# Reading a nanobody interface on an Hsp90 ATPase activator protein, one change at a time

The target is an Activator of Hsp90 ATPase 1 family protein from Bacillales, or perhaps one domain of it. Its best-known relative, Aha1, stimulates the ATPase activity of the chaperone Hsp90.

Target sequence: MSTVKSHVEGTTLIMERLFKAPRQLVFEAFSTPAHLEKWWGPSGWETKVYSFDFKPGGIWHYCMTCVDKEQGDFYGMESWGKSTFIDIDPYSRIVYTDAFSDADGHVNPDLPVMTITNEFLDTSEGTLFISRSEFPNEEALQQVVEMGAVEGFTSQLDRLEAIVSQ

The binder is a nanobody, a single antibody domain that reaches its target mainly through three loops, CDR1, CDR2 and CDR3. Residues are numbered sequentially along each chain, not by an antibody scheme.

Starting design: QVKLQQSGGGLVQPGGSLRLSCAASESIFSIANMGWYRQAPGNQRELVATITSRGRTKYADSVKGRFTISRDNAKNTVYLQMNNLEPGDTAVYYCNLGLVHPGSEPREYWGQGTQVTVSS

A model of the two together, with the target as the first chain:
Amino acid sequence: MSTVKSHVEGTTLIMERLFKAPRQLVFEAFSTPAHLEKWWGPSGWETKVYSFDFKPGGIWHYCMTCVDKEQGDFYGMESWGKSTFIDIDPYSRIVYTDAFSDADGHVNPDLPVMTITNEFLDTSEGTLFISRSEFPNEEALQQVVEMGAVEGFTSQLDRLEAIVSQ
Amino acid sequence: QVKLQQSGGGLVQPGGSLRLSCAASESIFSIANMGWYRQAPGNQRELVATITSRGRTKYADSVKGRFTISRDNAKNTVYLQMNNLEPGDTAVYYCNLGLVHPGSEPREYWGQGTQVTVSS
């Protein structure tokens, strides 16, 4: 059984997951560089956070490096990302952009930039996490889905669960 | 859809030089990891050289000092300069482009292959 539900509305990819953890702990996993370095990125990749200013207009710049020799051709590959925080409602919601970047923090203007809204809702069983990724158009959404976005994010959320269930 | 178009290659005498080129069809090249691999008949495909988006390179021991990988992001092109070629370098050479987004599975794209033959 999938632990993540996903669907598309227009140009928005929506992913939902119930975490058996308090909202504060789940929110802190997204707002703490040391936590992000533990769960952010595909399985077998290490994330390093180079900038993290958790406020509206703040920059989050990071690199993922494949350290798993079992992944063959991917071993040693790097992927850089740059996010700008737009709005933060403590323990309830984070809005940010997400873009591919180079190591110097340059975003390629021809590549899609997503706007991500992460919501954290209290329930009787824990925290309902809802992620809405708004794409600039259908082609950009399809490109990221073809890159395995649903599968990859599900894997990341499994690692986040391990952190907050300590 | 990412497409990779290779060029260069051919027949060369031992000690000669060739330059392989691989152009990506899309602007995502600047954030991609690029590589060159080769496969001789009856062998597994093997790594020759890689270059990350920030320019960090890695080479197979058999080609260190003789081959140079480079990238030109303005042209969406990766190069392999092959100097001092030996008969053992004879193979089909493949260009590779690797991408990963934090919420995604890693993806690879391969070029069509280019024959390099070093006469013995």

Every complex here is a computer model, and every verdict on binding is a prediction drawn from such models, not a measurement.

The starting design has no trustworthy placement on the target, so none of its residues can be assigned a contact. It is the first incumbent, the design each variant must beat.

## 1. R54Y, G98P and P102I

What happens when Arg54 in CDR2 becomes tyrosine while, in CDR3, Gly98 becomes proline and Pro102 becomes isoleucine? None of the three old residues has a reliable contact to lose.

The calculation disfavors this variant, and the incumbent stays. The new residues have no dependable placement either, so the contacts do not explain the drop, and the three changes cannot be separated.

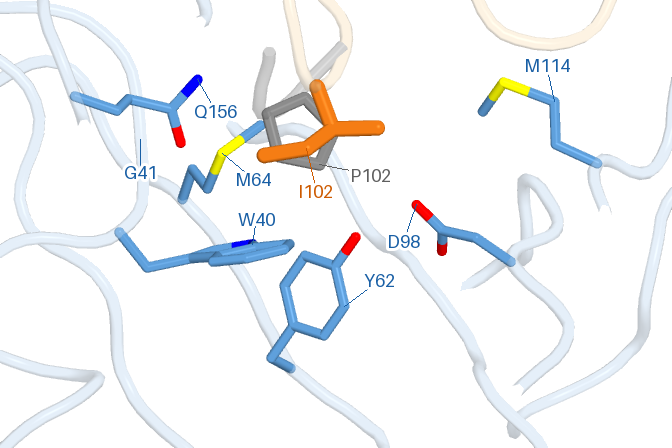
P102I in close-up, with the old proline gray, the new isoleucine orange, and target residues including Trp40, Tyr62 and Met64 blue. These views use one predicted model apiece and draw its polar contacts as dashes; the discussion ignores those that don't recur across predictions.

## 2. R54T, G103R and S104V

Against the same starting design, Arg54 becomes threonine, Gly103 in CDR3 becomes arginine, and its neighbor Ser104 becomes valine. Does this mix of a lost charge, a gained charge and a greasier side chain matter, given that the old residues have no settled partners?

It scores level with the incumbent, which is kept. With no reliable pose before or after, it is impossible to say whether the changes are each harmless or cancel one another.

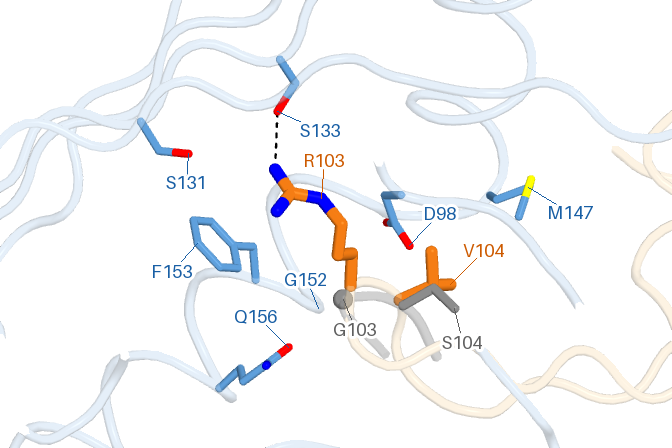
G103R and S104V in close-up, with target residues including Asp98, Met147 and Phe153.

## 3. I28F

Ile28 lies in CDR1, and its surroundings in the incumbent are unresolved. Can phenylalanine, larger and aromatic, take its place?

Predicted affinity is essentially unchanged, so the incumbent remains the starting design. Phenylalanine has no dependable contact here. Both side chains are hydrophobic, which may be why the exchange makes so little difference.

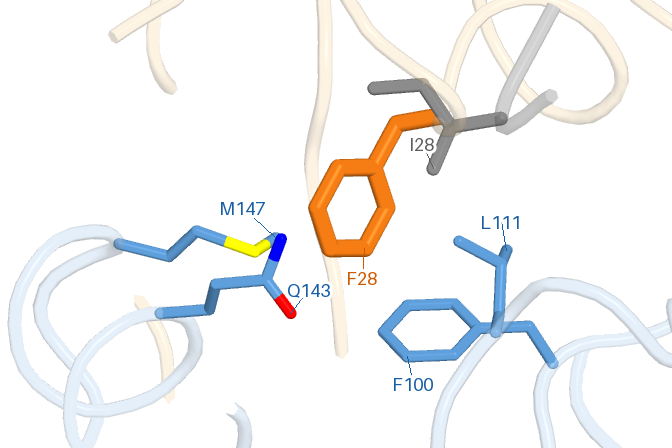
I28F in close-up, with Phe100, Leu111, Gln143 and Met147 of the target.

## 4. I31K

Further along CDR1, Ile31 also lacks an assigned partner. What if this greasy side chain becomes a lysine, long and positively charged?

This variant is expected to reduce affinity, and it is set aside. The model does not place Lys31 confidently. A plausible reason is that a charge is poorly suited to a spot where a hydrophobic residue did better.

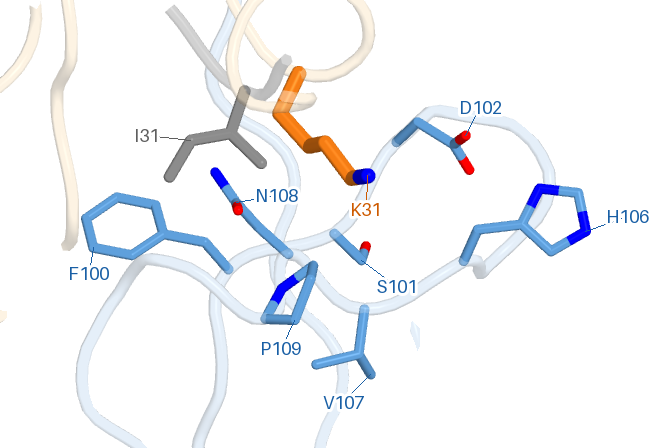
I31K in close-up, with target residues including Phe100, Ser101 and Asp102.

## 5. V100Y, H101I and G103E

Three CDR3 residues change together: Val100 to tyrosine, His101 to isoleucine and Gly103 to glutamate. None has a known contact in the incumbent. Does the loop tolerate the new mix of bulk, grease and negative charge?

The complex is predicted to be destabilized, and the starting design stays in place. No reliable contacts appear, so the blame cannot be divided among the three.

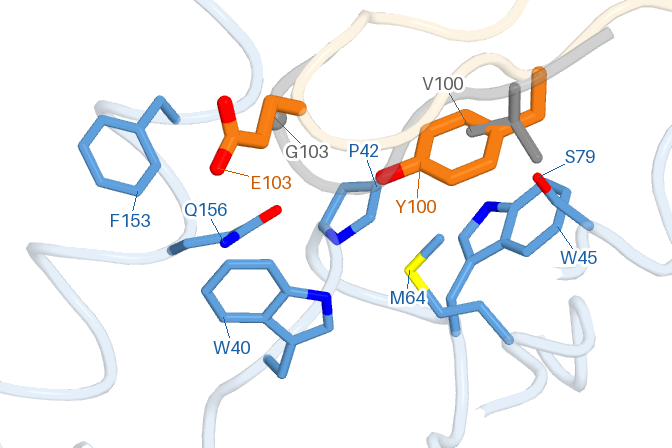
V100Y and G103E in close-up, with target residues including Trp45, Met64 and Phe153.

## 6. V100D

Now Val100 changes alone, to aspartate. The valine is small and hydrophobic, with no confirmed neighbors so far. What does a negative charge do in its place?

It scores below the incumbent and is not carried forward. Asp100 has no confident placement, but the likely problem is the exchange of a greasy side chain for a charged one.

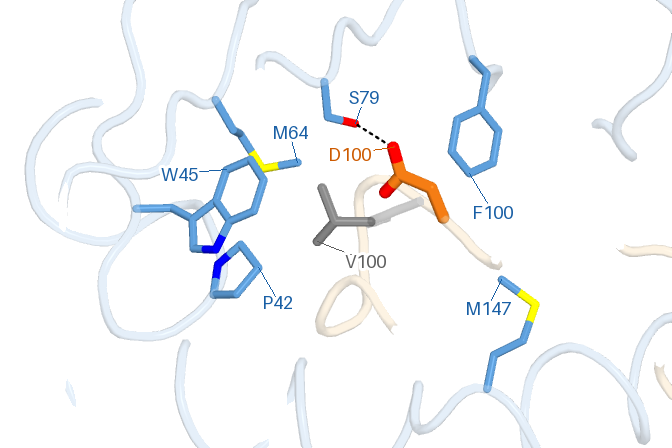
V100D in close-up, with target residues including Pro42, Trp45 and Met64.

## 7. N33I

Asn33 sits at the end of CDR1, and its role in the starting design is unresolved. Would isoleucine, which is hydrophobic and cannot form side-chain hydrogen bonds, serve better?

The calculation disfavors the change, and the incumbent holds. No contact can be read for Ile33. The loss of a polar group able to hydrogen bond is one possible cause.

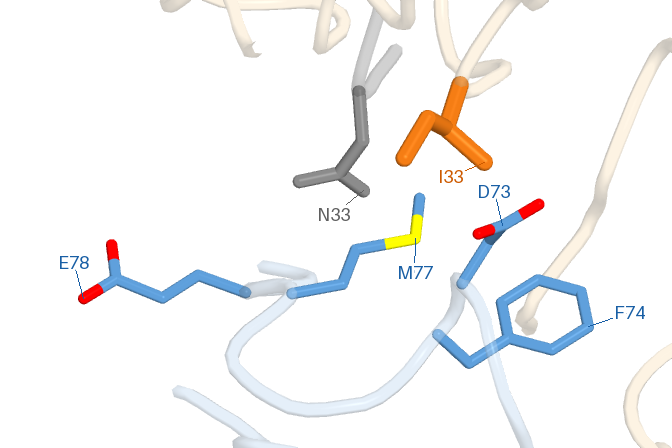
N33I in close-up, with Asp73, Phe74, Met77 and Glu78 of the target.

## 8. L99I

Leu99 lies near the start of CDR3 and, like the rest of the starting design, has no assigned contact. Does it matter if it becomes isoleucine, a hydrophobic side chain of the same size but a different shape?

This variant scores above the incumbent and replaces it, so L99I is carried forward. The model now settles on a confident pose, in which Ile99 rests against the target's Met147. Size and polarity hardly differ between the two residues, so simple chemistry does not explain the gain.

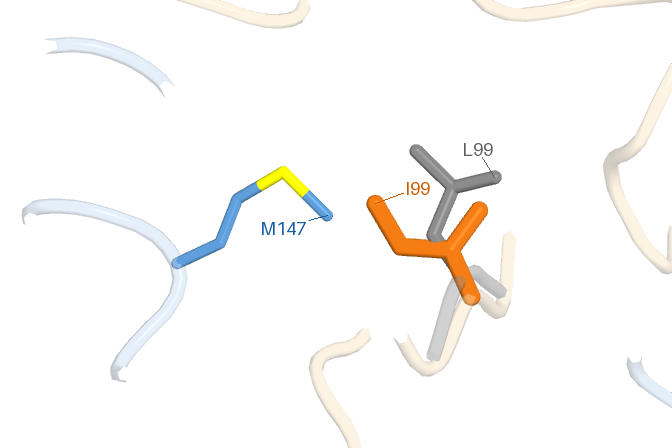
L99I in close-up, with Met147 of the target.

## 9. G98R

In the incumbent, Gly98 comes just before Ile99 and only grazes the target's Met77. What follows when this residue, which has no side chain, becomes a long, positively charged arginine?

The change is strongly favored by the calculation, and the incumbent now carries both L99I and G98R. Arg98 forms a salt bridge with the target's Asp73 and lies against Asp73, Phe74 and Met77. Elsewhere, the backbone of the binder's Gln1 hydrogen bonds to Glu146, His101 packs against Met147, and Pro102 against Phe100. Some contacts are given up: Asn33 loses its hydrogen bond to the backbone of Glu78, Tyr37 its packing on Asp73, and Thr52 its packing on Glu78. The pairing of opposite charges at Asp73 probably accounts for much of the predicted gain.

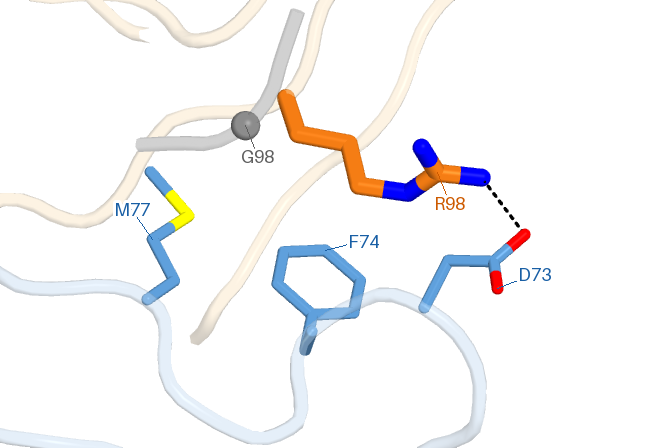
G98R in close-up, with Asp73, Phe74 and Met77 of the target.

## 10. V100N

Val100 now has a visible role. Its side chain nestles among the target's Pro42, Trp45 and Met64, while its backbone hydrogen bonds to Ser79. Can asparagine, similar in size but polar, do the same work?

The variant is predicted to destabilize the complex severely, and the incumbent is retained. No confident placement survives for Asn100. A polar side chain probably suits this greasy patch badly, an explanation that also fits the lower score of V100D.

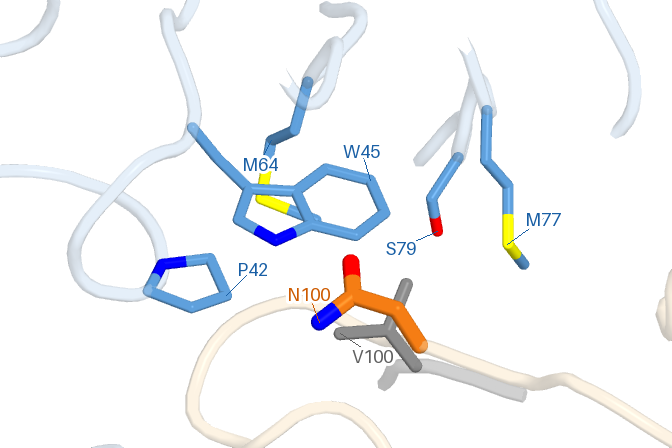
V100N in close-up, with target residues including Pro42, Trp45 and Met64.

## 11. N33H, S104R and P106A

This variant changes one CDR1 residue and two in CDR3. Asn33, which packs on the target's Met77, becomes histidine. Ser104, which lightly brushes a surface that includes Met147 and Gly148, becomes arginine. Pro106, which packs on Pro42, Trp45 and Phe74, becomes alanine. Does the interface hold?

A large loss of affinity is expected, so all three changes are dropped. The confident pose disappears, leaving no new contacts to compare. Alanine offers less hydrophobic surface than proline, which may contribute, but the result cannot be pinned on any one position.

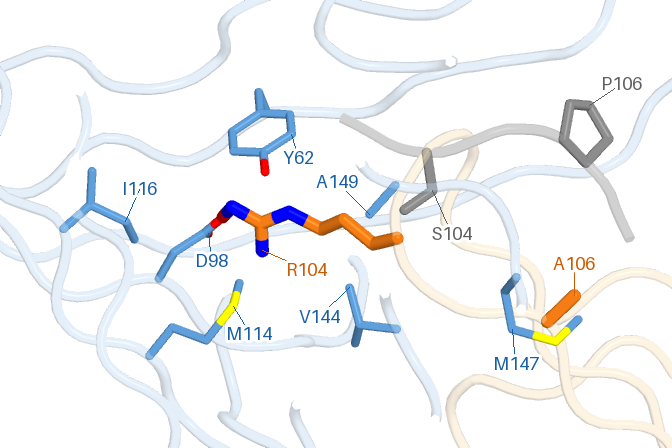
S104R and P106A in close-up, with target residues including Tyr62, Val144 and Met147.

## 12. I28V, P102I and E108Y

Ile28 packs on the target's Leu111, Pro102 on Tyr62 and Phe100, and Glu108, late in CDR3, on Phe74. They become valine, isoleucine and tyrosine. Is a hydrophobic residue at all three positions enough to preserve the fit?

Far from it: the variant scores well below the incumbent, which is unchanged. The new residues have no reliable placement. Hydrophobic character alone evidently does not secure the predicted fit, but the contacts do not show which change does the harm.

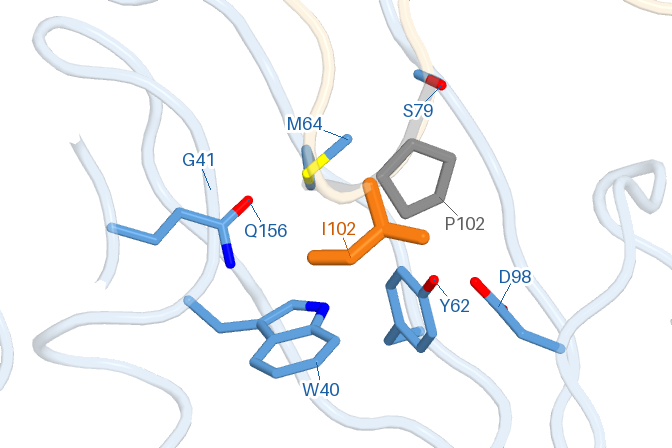
P102I in close-up, with target residues including Tyr62, Met64 and Ser79.

## 13. R54H, H101N and Y109K

His101 is the best connected of this trio, packing on the target's Phe100, Met114, Val144 and Met147. Arg54 lightly touches Glu78 and Ala103, and Tyr109 lightly touches Met147. What if they become asparagine, histidine and lysine, respectively?

The calculation disfavors the combination heavily, and none of it is kept. The pose is no longer confident. Asparagine lacks histidine's aromatic ring, a plausible handicap among those hydrophobic neighbors, though the other two changes may share the blame.

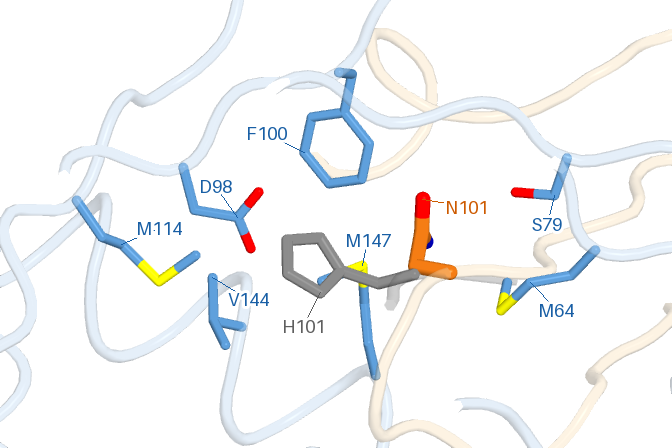
H101N in close-up, with target residues including Phe100, Val144 and Met147.

## 14. R98F

Arg98 makes a salt bridge with the target's Asp73 and packs on Asp73, Phe74 and Met77. Phenylalanine could also meet Phe74 and Met77 with a hydrophobic surface. Is that enough without the charge?

Affinity is expected to fall sharply, and Arg98 stays. Phe98 has no confident placement. Phenylalanine cannot form a salt bridge with Asp73, which is the likeliest reason for the loss.

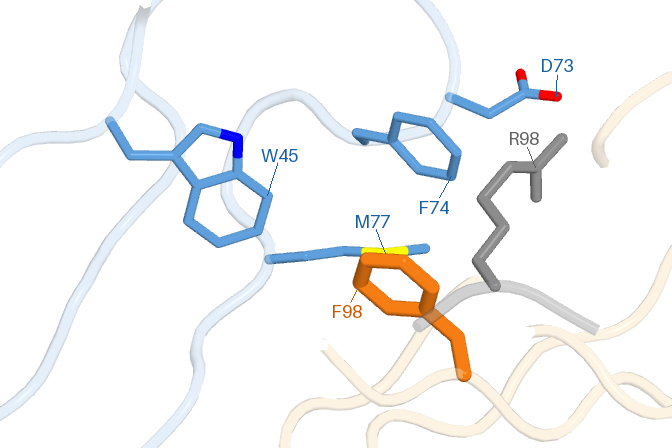
R98F in close-up, with Trp45, Asp73, Phe74 and Met77 of the target.

## 15. G103S

Gly103 has no side chain, but its backbone hydrogen bonds with the backbone of the target's Phe153. Can serine, one of the smallest replacements, fit here?

The variant scores below the incumbent, clearly but not drastically, and is rejected. The binder shifts, the bond to Phe153 is gone, and Ser103 only skims Met147 and Ala149. In CDR1, Ile28 trades Leu111 for Asn108, Ile31 gains packing on Ser101, and Ser30 loses its hydrogen bond to Asn108. Gln1 loses its backbone bond to Glu146, and Glu26 comes close to Asp110, which has the same charge. Adding even a small side chain where there was none may disturb the close approach.

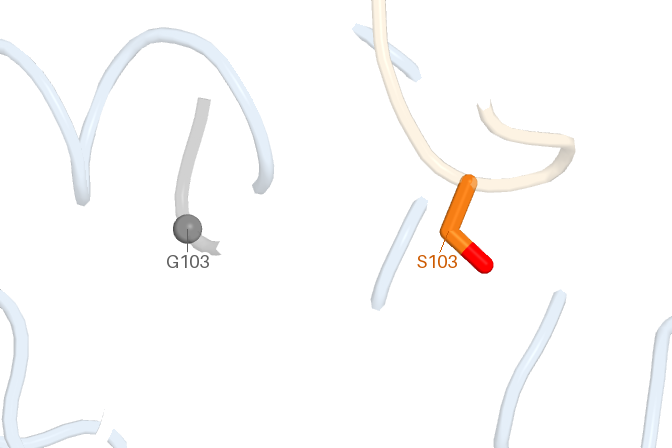
G103S in close-up, with the old binder laid onto the new pose and no target residue close enough to be drawn.

## 16. V100L, E105R and R107T

Val100 again packs on Pro42, Trp45 and Met64, with its backbone bonded to Ser79. Glu105 shares a backbone-to-backbone hydrogen bond with Met147 and packs on Gly152, while Arg107 packs on Met147. What if they become leucine, arginine and threonine?

The variant is predicted to stabilize the complex, a plain gain, and all three changes join L99I and G98R in the incumbent. Leu100 packs on Trp45, Phe74 and Met77 and keeps the backbone bond to Ser79. Arg105 keeps its backbone bond with Met147, packs on that residue, and adds a side-chain hydrogen bond to the backbone of Glu146. Thr107 hardly meets Met147. The pose shifts, and Ser27 gains hydrogen bonds to Asn108 through both backbone and side chain. In exchange, Gln1 and Ser30 lose their bonds to Glu146 and Asn108, Arg98 no longer packs on Asp73, and Glu26 again lies near the like-charged Asp110. Replacing a negative charge with a positive one near Glu146 is a plausible help, but the three changes were not tested apart.

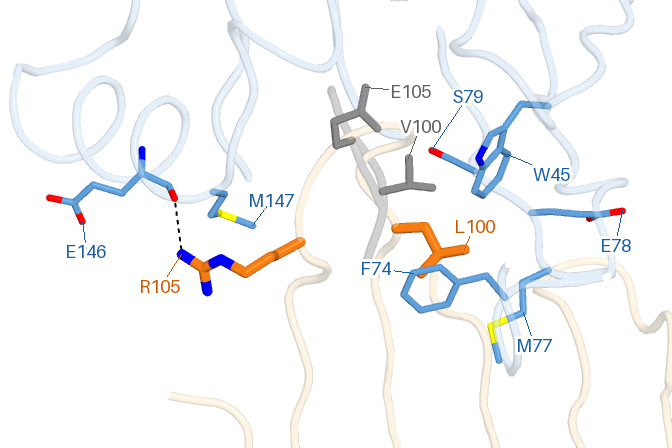
V100L and E105R in close-up, with target residues including Trp45, Phe74 and Glu146.

## What this target wants from a binder

The overall best is this last incumbent, which carries G98R, L99I, V100L, E105R and R107T and is predicted to be far better than the starting design. Whether it really binds is unknown.

Final design: QVKLQQSGGGLVQPGGSLRLSCAASESIFSIANMGWYRQAPGNQRELVATITSRGRTKYADSVKGRFTISRDNAKNTVYLQMNNLEPGDTAVYYCNLRILHPGSRPTEYWGQGTQVTVSS

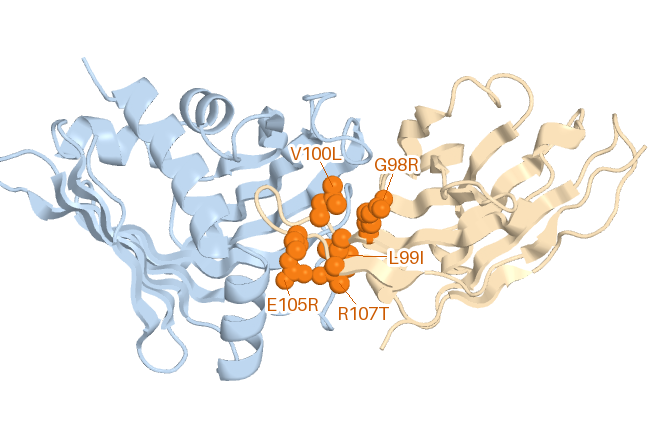
The whole final complex, with the target pale blue, the binder pale orange, and the side chains that differ from the start as orange spheres.

CDR3 carries much of the modelled interface. At position 100, the predictions favor an aliphatic side chain against Trp45, Phe74 and Met77. Aspartate and asparagine each score lower on their own, while tyrosine was tried only in company. At 98 they favor arginine over both glycine and phenylalanine. Its charge looked useful beside Asp73, although in the final model Arg98 packs only on Phe74, so that salt bridge may not be essential. At 99 isoleucine is preferred to leucine, for reasons the contacts leave open.

Position 103 is best left as glycine, since serine alone lowers the prediction. His101, against Phe100 and Met147, and the prolines at 102 and 106, against hydrophobic neighbors, also look worth keeping, but their replacements were tested only in groups. Arginine at 105 is promising on the same terms.

CDR1 and CDR2 frame this center. At 31, a hydrophobic residue beside Phe100 and Leu111 is favored over lysine. Asn33 packs on Met77 and hydrogen bonds to the backbone of Glu78, and isoleucine there scores lower. Position 28 seems to accept phenylalanine, though that was judged before any confident pose existed. In the final model Arg54 and Arg56 both form salt bridges with Glu78, which suggests keeping positive charge there, although neither was tested alone.

In short, the predictions favor greasy side chains at the center of CDR3, positive charge facing Asp73 and Glu78, and a bare glycine at 103. They advise against polar or negatively charged residues at 100. Glu26, close to Asp110, remains a possible weak spot that no variant has probed.